Nanobody variants against a DUF5615 domain-containing protein

A threonine at the end of a helix marks the binding site on this DUF5615 domain-containing protein, offering both a surface to pack against and a backbone hydrogen bond. The binder is a nanobody (VHH) of 122 residues. All structures and outcomes here are computed, and none is measured by experiment.

Target sequence: MKFIVDECTGPRVADWLIEKGFDVFSVFRQGRGMKDIQILQKATEEQRIIITNDRDFGELIFKTGLPHKGVIFMRLKDETSGNKVEILSRFFETNIDLINNVNFIVVTEESIRVRMIRKV

Starting nanobody: EVQLLESGGGEVQPGGSLRLSCAASGFTFSSYMMSWYRQAPGKQREWVSTIDNSGITLYAESVKGRFTISRDNAKNTLYLQMSSLRAEDTAVYYCAKLNLVDTSGRRLTISWGQGTLVTVKP

Backbone model:
């Protein structure tokens, strides 16, 4: 699996995914200042799952029907890097099939939800 | 009040070209992402192309290389240049303003034009 981690989500999430053995593009480390459309373009072209905690970016993708190859949208009360990694670690341990199926997934501290494609 | 007025639709032969326009008013046009969507008979509305406020573009795979989105911020006008038209491109085409959620917690919404019909004859 390949990932792209947006700038706002930050480098510790990207580093954790690299340590797990994934191919990761970190916007913070490798693409500072990339705009939302550039992230979407790169994700689609390179078959990367987007990881974001940016509410505006997550909502843009979901509500407009813009193309993607999978999205993990973290909506966390505690936005510390340690909490992001902890929540993602639990999600990956039990939900790898959801990640593999090109889904839009909303992850909170309490729940995991697959969003159906929104009718526009 | 936001207004989006599409024009330029019509009937065309396969392989033909059309240029759609969308005249925008009631908002600061240059500050927003703008998109084209289309709806074929009996199908759900689908995304076609987006241009952001800095001019970066994205296209649906089905139209990439055939359609070109552009904007003229001085004229508050969005364009879609369509080339190499095919029967499957027959649809009502909609101009769309993407309203991002702001710091007040308002959710993203889409402002729609009324649509312009493109018919590619068999």
């Amino acid at each position: 699996m390949k990932f792209i981690v947006d700038e706002c989500t930050g480098p510790r999430v990207a580093d954790w995914l690299i340590e797990k053995g994934f191919d990761v593009f970190s916007v913070f480390r490798q693409g500072r200042g990339m705009k939302d459309i550039q992230i979407l373009q790169k994700a689609t072209e390179e078959q990367r799952i987007i990881i974001t905690n940016d509410r505006d970016f997550g909502e843009l993708i979901f509500k407009t029907g813009l193309p993607h190859k999978g999205v993990i949208f973290m909506r966390l009360k505690d936005e510390t890097s340690g909490n992001k990694v902890e929540i993602l670690s639990r999600f990956f341990e039990t939900n790898i099939d959801l990640i593999n199926n090109v889904n839009f997934i909303v992850v909170t501290e309490e729940s995991i939800r697959v969003r159906m494609i929104r009718k526009v | 009040e936001v207004q989006l007025l599409e024009s330029g639709g019509g009937e065309v032969q396969p392989g033909g070209s059309l240029r759609l326009s969308c005249a925008a008013s009631g908002f600061t046009f240059s500050s927003y992402m703008m998109s084209w969507y289309r709806q074929a008979p009996g199908k759900q509305r689908e995304w076609v192309s987006t241009i952001d406020n800095s001019g970066i573009t994205l296209y649906a795979e089905s139209v990439k290389g055939r359609f070109t989105i552009s904007r003229d911020n001085a004229k508050n006008t969005l364009y879609l240049q369509m080339s190499s038209l095919r029967a499957e491109d027959t649809a009502v085409y909609y101009c769309a303003k993407l309203n991002l959620v702001d710091t007040s917690g308002r959710r993203l919404t889409i402002s729609w034009g009324q649509g312009t019909l493109v018919t590619v004859k068999p």

Numbering runs sequentially along each chain and follows no antibody scheme. In the starting model, that threonine, target T64, meets binder Y37 and L98. The nanobody's CDR1 and CDR2 lie over target I37 and its neighbors, CDR3 covers the helix bearing E59, L60 and K63, and the framework rests on target L66, P67, K119 and V120. Each variant makes one change to the parent sequence, meaning the best design so far.

1. L58→M changes a CDR2 leucine that rests against target Q41 and P67. The predicted effect on binding is favorable. Methionine keeps both contacts and also reaches target L40, while binder D52 loses its packing against target I37. The longer, more flexible side chain probably fits better between the target's helix and loop. M58 is carried forward.

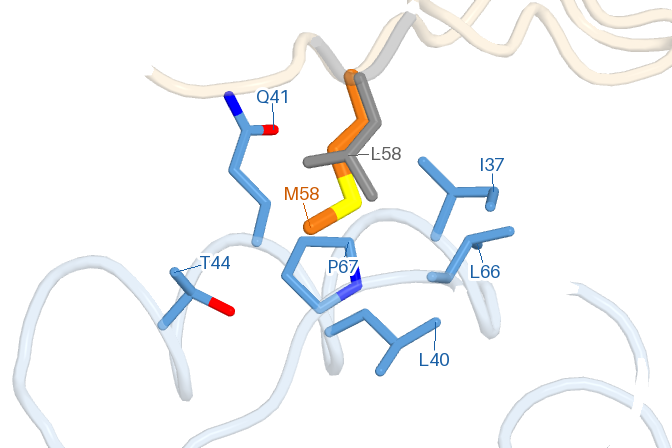
L58→M among target I37, L40, Q41, T44, L66 and P67, with the old side chain in gray, the new one in orange and target residues in blue. In every panel, a dashed line is a polar contact in that particular model; a bond that most other predictions lack is treated as absent in the text.

2. M58→N replaces the methionine lying against target L40, Q41 and P67 with a small amide. As a result, much of the predicted affinity is lost. The model finds no reliable binding arrangement, so there are no new contacts to read. A short polar group is likely a poor match for this largely nonpolar patch, and the parent keeps M58.

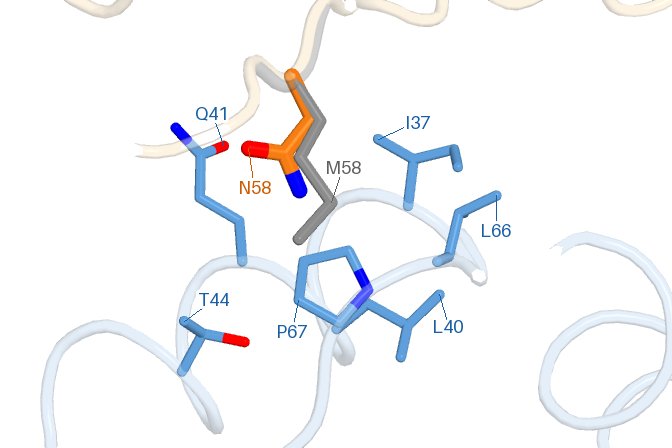
M58→N, with the variant laid onto the parent's pose beside target I37, L40, Q41 and P67.

3. T57→R alters a CDR2 threonine that only grazes target I37 and Q41. Under this change, the interface is expected to become neither stronger nor weaker. R57 forms a hydrogen bond to target Q41, but through its backbone, which requires no arginine. The long side chain appears to add little, and T57 stays.

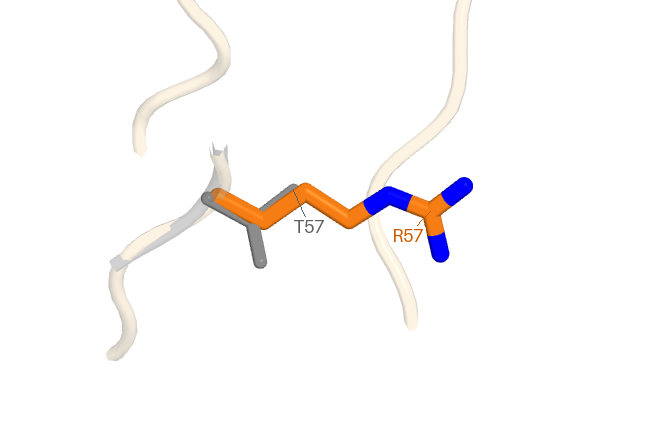
T57→R, with no target residue near enough to be drawn.

4. D102→R reverses the charge of a CDR3 residue that has no lasting contact with the target. The computed binding improves relative to the parent sequence. R102 only brushes target D56. Elsewhere, the binder's T57 backbone gains a hydrogen bond to target Q41, binder M58 reaches target I37, and binder R107 sits near target K63. Removing a negative charge near the target's acidic D56 and E59 plausibly relieves repulsion, though the shifts in CDR2 may contribute. R102 is carried forward.

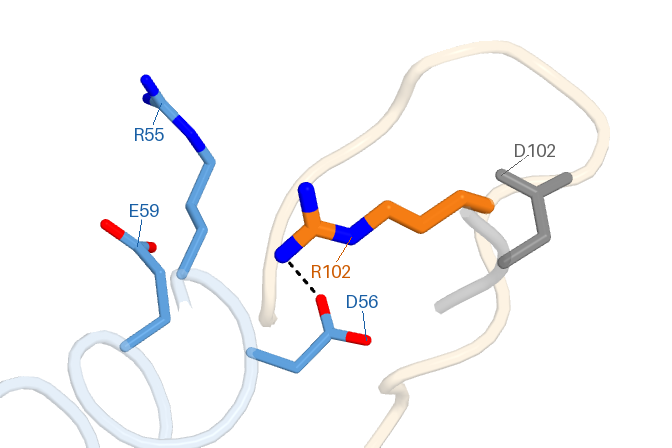
D102→R near target R55, D56 and E59.

5. L98→I exchanges the CDR3 leucine packed against target T64 for its isomer. When introduced into this binder, the change is predicted to improve binding. I98 meets the same threonine, so the contacts do not explain the gain. Branching closer to the backbone may give a snugger fit or steady the base of the loop. I98 joins the parent sequence.

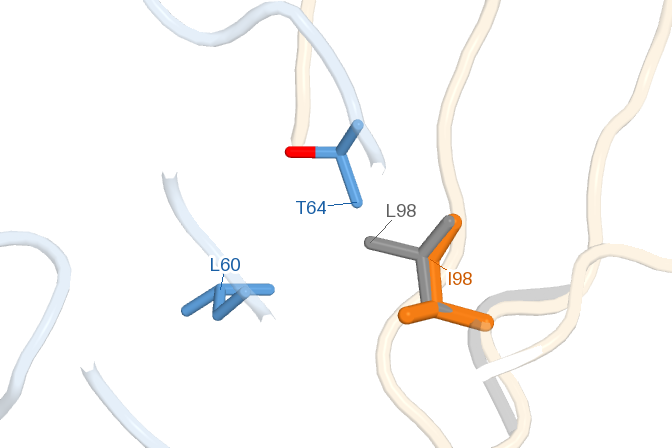
L98→I beside target L60 and T64.

6. G105→A adds a methyl group to a CDR3 glycine in marginal contact with target R55. Compared with the parent sequence, the variant shows essentially no change in predicted affinity. A105 has no consistent partner, binder L108 loses a backbone hydrogen bond to target E59, and binder R107 moves away from the similarly charged target K63. These shifts may cancel, or each may be minor. G105 stays.

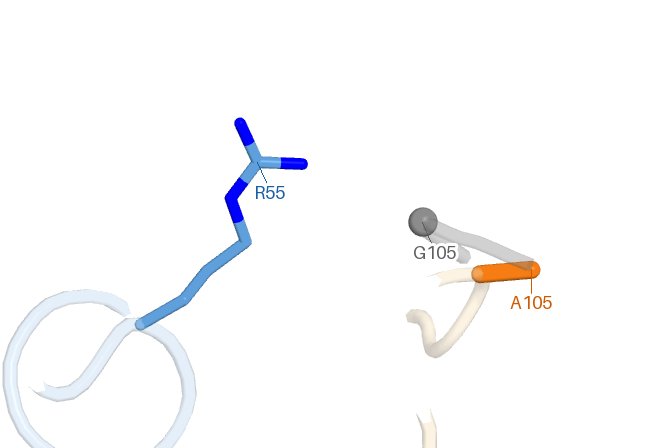
G105→A near target R55.

7. R107→T removes a CDR3 positive charge that sits close to another, target K63. The prediction is no appreciable effect on binding. T107 makes only glancing contact with target E59 and K63. Neighboring like charges can look like a flaw, but this pair probably costs little, perhaps because water screens the flexible side chains. The parent keeps R107.

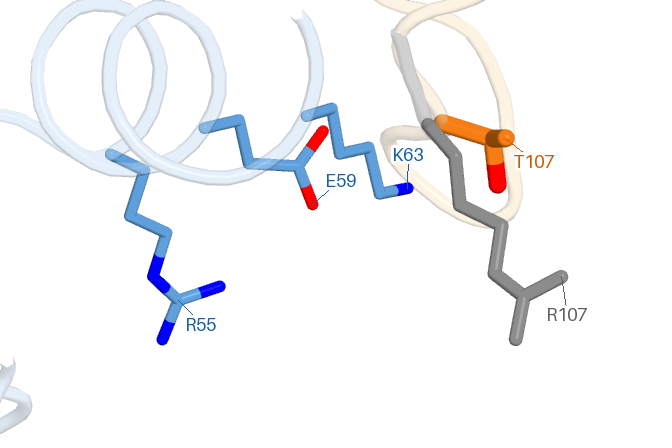
R107→T beside target R55, E59 and K63.

8. D52→E lengthens a CDR2 acid that lightly touches target K35 and I37. As a result, predicted affinity falls. E52 now packs against target I37, so added contact is not in itself a gain. Pressing a carboxylate toward a nonpolar side chain may strip away water without supplying a polar partner. D52 stays.

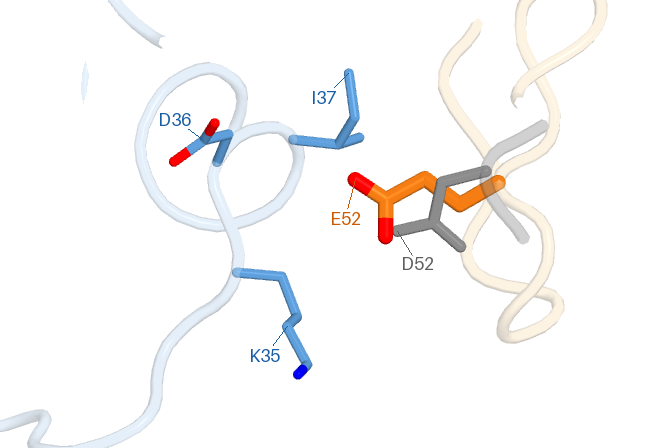
D52→E near target K35, D36 and I37.

9. R102→K swaps one positive residue for another in CDR3, where the arginine forms a salt bridge with target D56 in the current parent's model. Under this change, the modelled interface stays about as strong. K102 holds no steady contact, which suggests that the salt bridge is dispensable. The advantage over aspartate more likely comes from shedding the negative charge or carrying a positive one. R102 is retained.

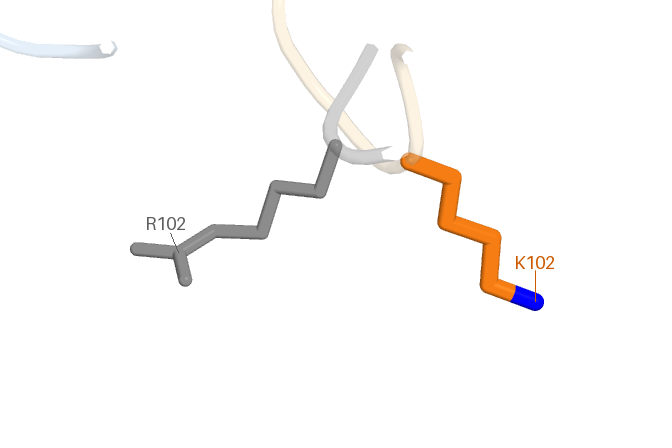
R102→K, with the parent laid onto the variant's pose and no target residue close enough to draw.

10. M58→A trims the CDR2 side chain that now spans target I37, L40, Q41 and P67. The computed binding weakens relative to the parent sequence. Of those partners alanine keeps only Q41, and binder R107 also leaves the vicinity of target K63. Together with the leucine and asparagine results, this suggests that the position needs both reach and nonpolar character. M58 stays.

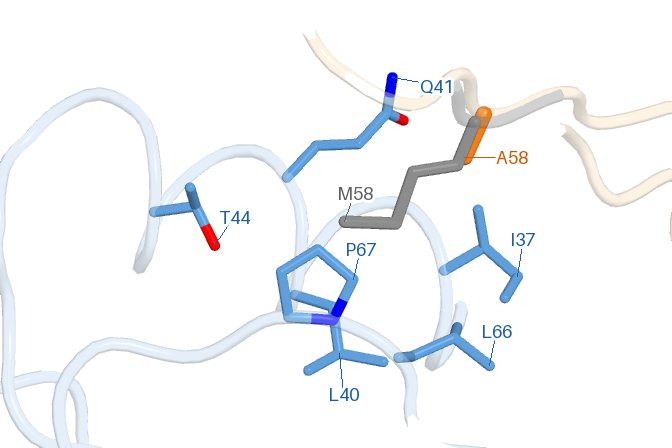
M58→A among target I37, L40, Q41, T44, L66 and P67.

11. R107→Q puts a neutral amide in place of the CDR3 arginine near target K63. Introduced into this binder, it has no clear effect on predicted binding. Q107 turns the like-charge pairing into a hydrogen bond with K63, yet arginine, threonine and glutamine all fare alike. The new bond may simply replace one to water. The parent is unchanged.

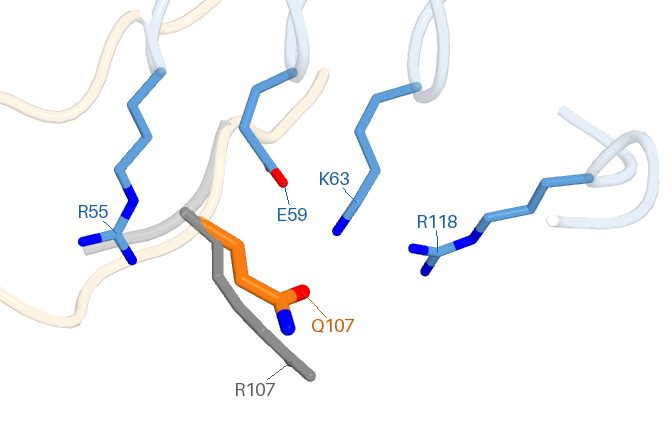
R107→Q near target R55, E59, K63 and R118.

12. L108→R replaces a CDR3 leucine that lies along target E59, L60, K63 and T64 and bonds to E59 through its backbone. Compared with the parent sequence, the variant shows a loss of predicted affinity. R108 finds no stable contact, binder R107 moves away from target K63, and binder L100 settles against target L60. The likely cause is lost nonpolar packing along the helix, which the L100 contact does not make up for. L108 stays.

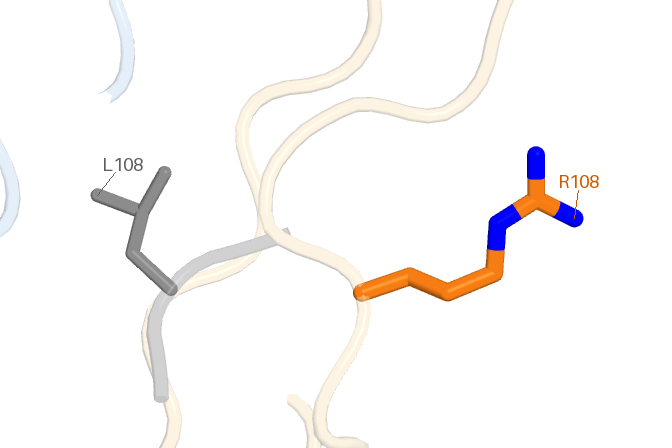
L108→R, with the parent laid onto the variant's pose and no target residue within drawing range.

13. I110→D substitutes an acid for a CDR3 isoleucine resting on target T64. The predicted effect is strongly unfavorable. No trustworthy pose emerges, so the reason must be inferred from the parent. There, binder I98, L108 and I110 form a nonpolar cluster around the threonine, where a carboxylate would probably be costly to bury. I110 is retained.

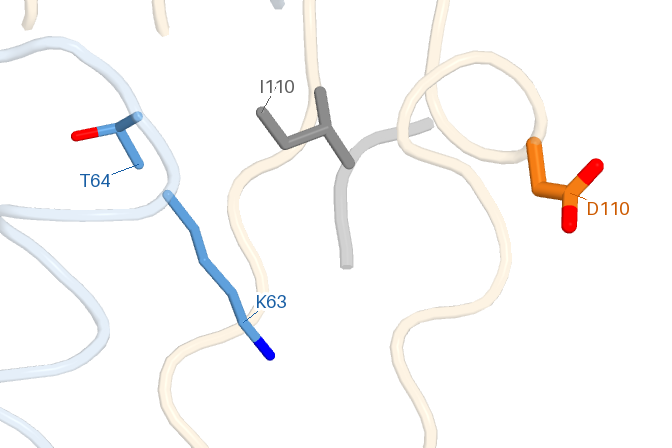
I110→D, with the variant laid onto the parent's pose beside target K63 and T64.

14. V101→I enlarges a CDR3 valine that just skims target D56. Predicted affinity is neither gained nor lost as a result. I101 touches D56 just as lightly, so the extra carbon seems to find nothing to pack against. V101 stays.

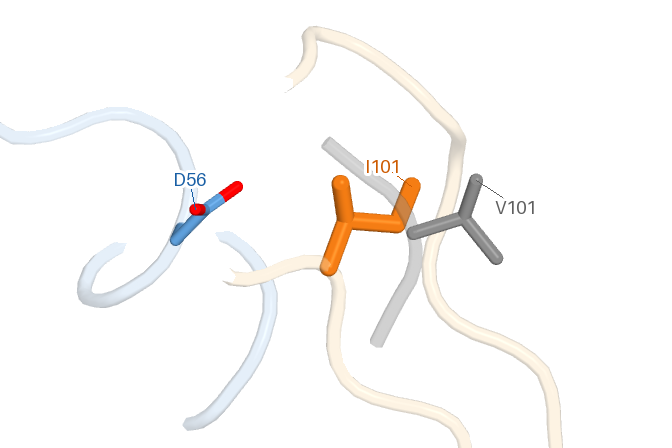
V101→I near target D56.

15. R106→F puts an aromatic ring in place of a CDR3 arginine in faint contact with target E59. Under this change, the interface is expected to weaken. F106 only grazes target R55 and E59, and the binder's T57 backbone loses its hydrogen bond to target Q41. A nonpolar ring may suit this charged edge poorly, but such light contacts do not settle the cause. R106 stays.

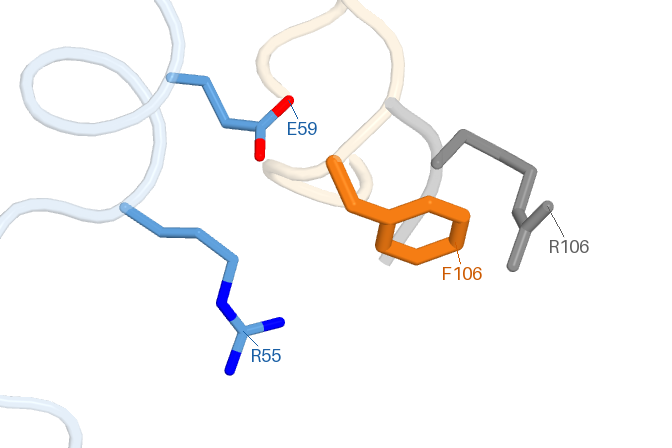
R106→F beside target R55 and E59.

The best design overall is variant 5, which carries L58→M, D102→R and L98→I. Its predicted binding is far better than that of the starting nanobody, and its interface is modelled with confidence.

Final nanobody: EVQLLESGGGEVQPGGSLRLSCAASGFTFSSYMMSWYRQAPGKQREWVSTIDNSGITMYAESVKGRFTISRDNAKNTLYLQMSSLRAEDTAVYYCAKINLVRTSGRRLTISWGQGTLVTVKP

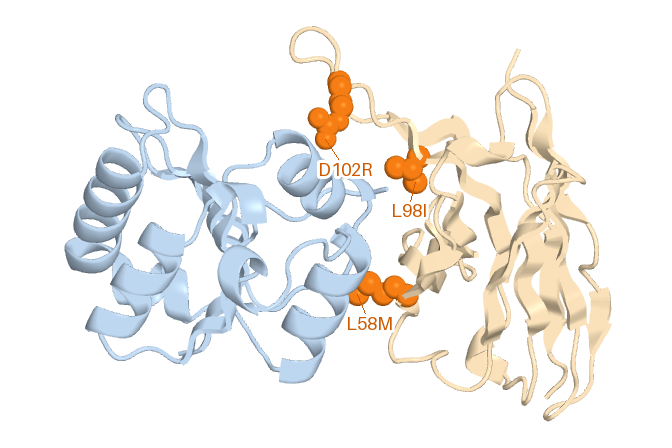
The whole final complex, with the target in pale blue, the binder in pale orange and the side chains that differ from the start as orange spheres.

The predictions favor a binder that covers two patches of this target with nonpolar side chains. At target I37, L40, Q41 and P67, binder position 58 does best with a long, flexible one: methionine outranks leucine and alanine, and asparagine falls far behind. Around target T64, the favored residues are the aliphatic I98, L108 and I110. Binder M33, T50 and I56 add packing on target I37, while framework Y37, Q44, R45 and W47 engage the T64 backbone and nearby target loops, though no variant tests these positions.

Near target D56, the predictions prefer arginine or lysine to aspartate at binder position 102, with or without a salt bridge. Binder positions 57, 101, 105 and 107 tolerate the changes tried but gain nothing from them. The changes predicted to hurt are a short or polar side chain at 58, arginine at 108, aspartate at 110, a longer acid at 52 and phenylalanine at 106.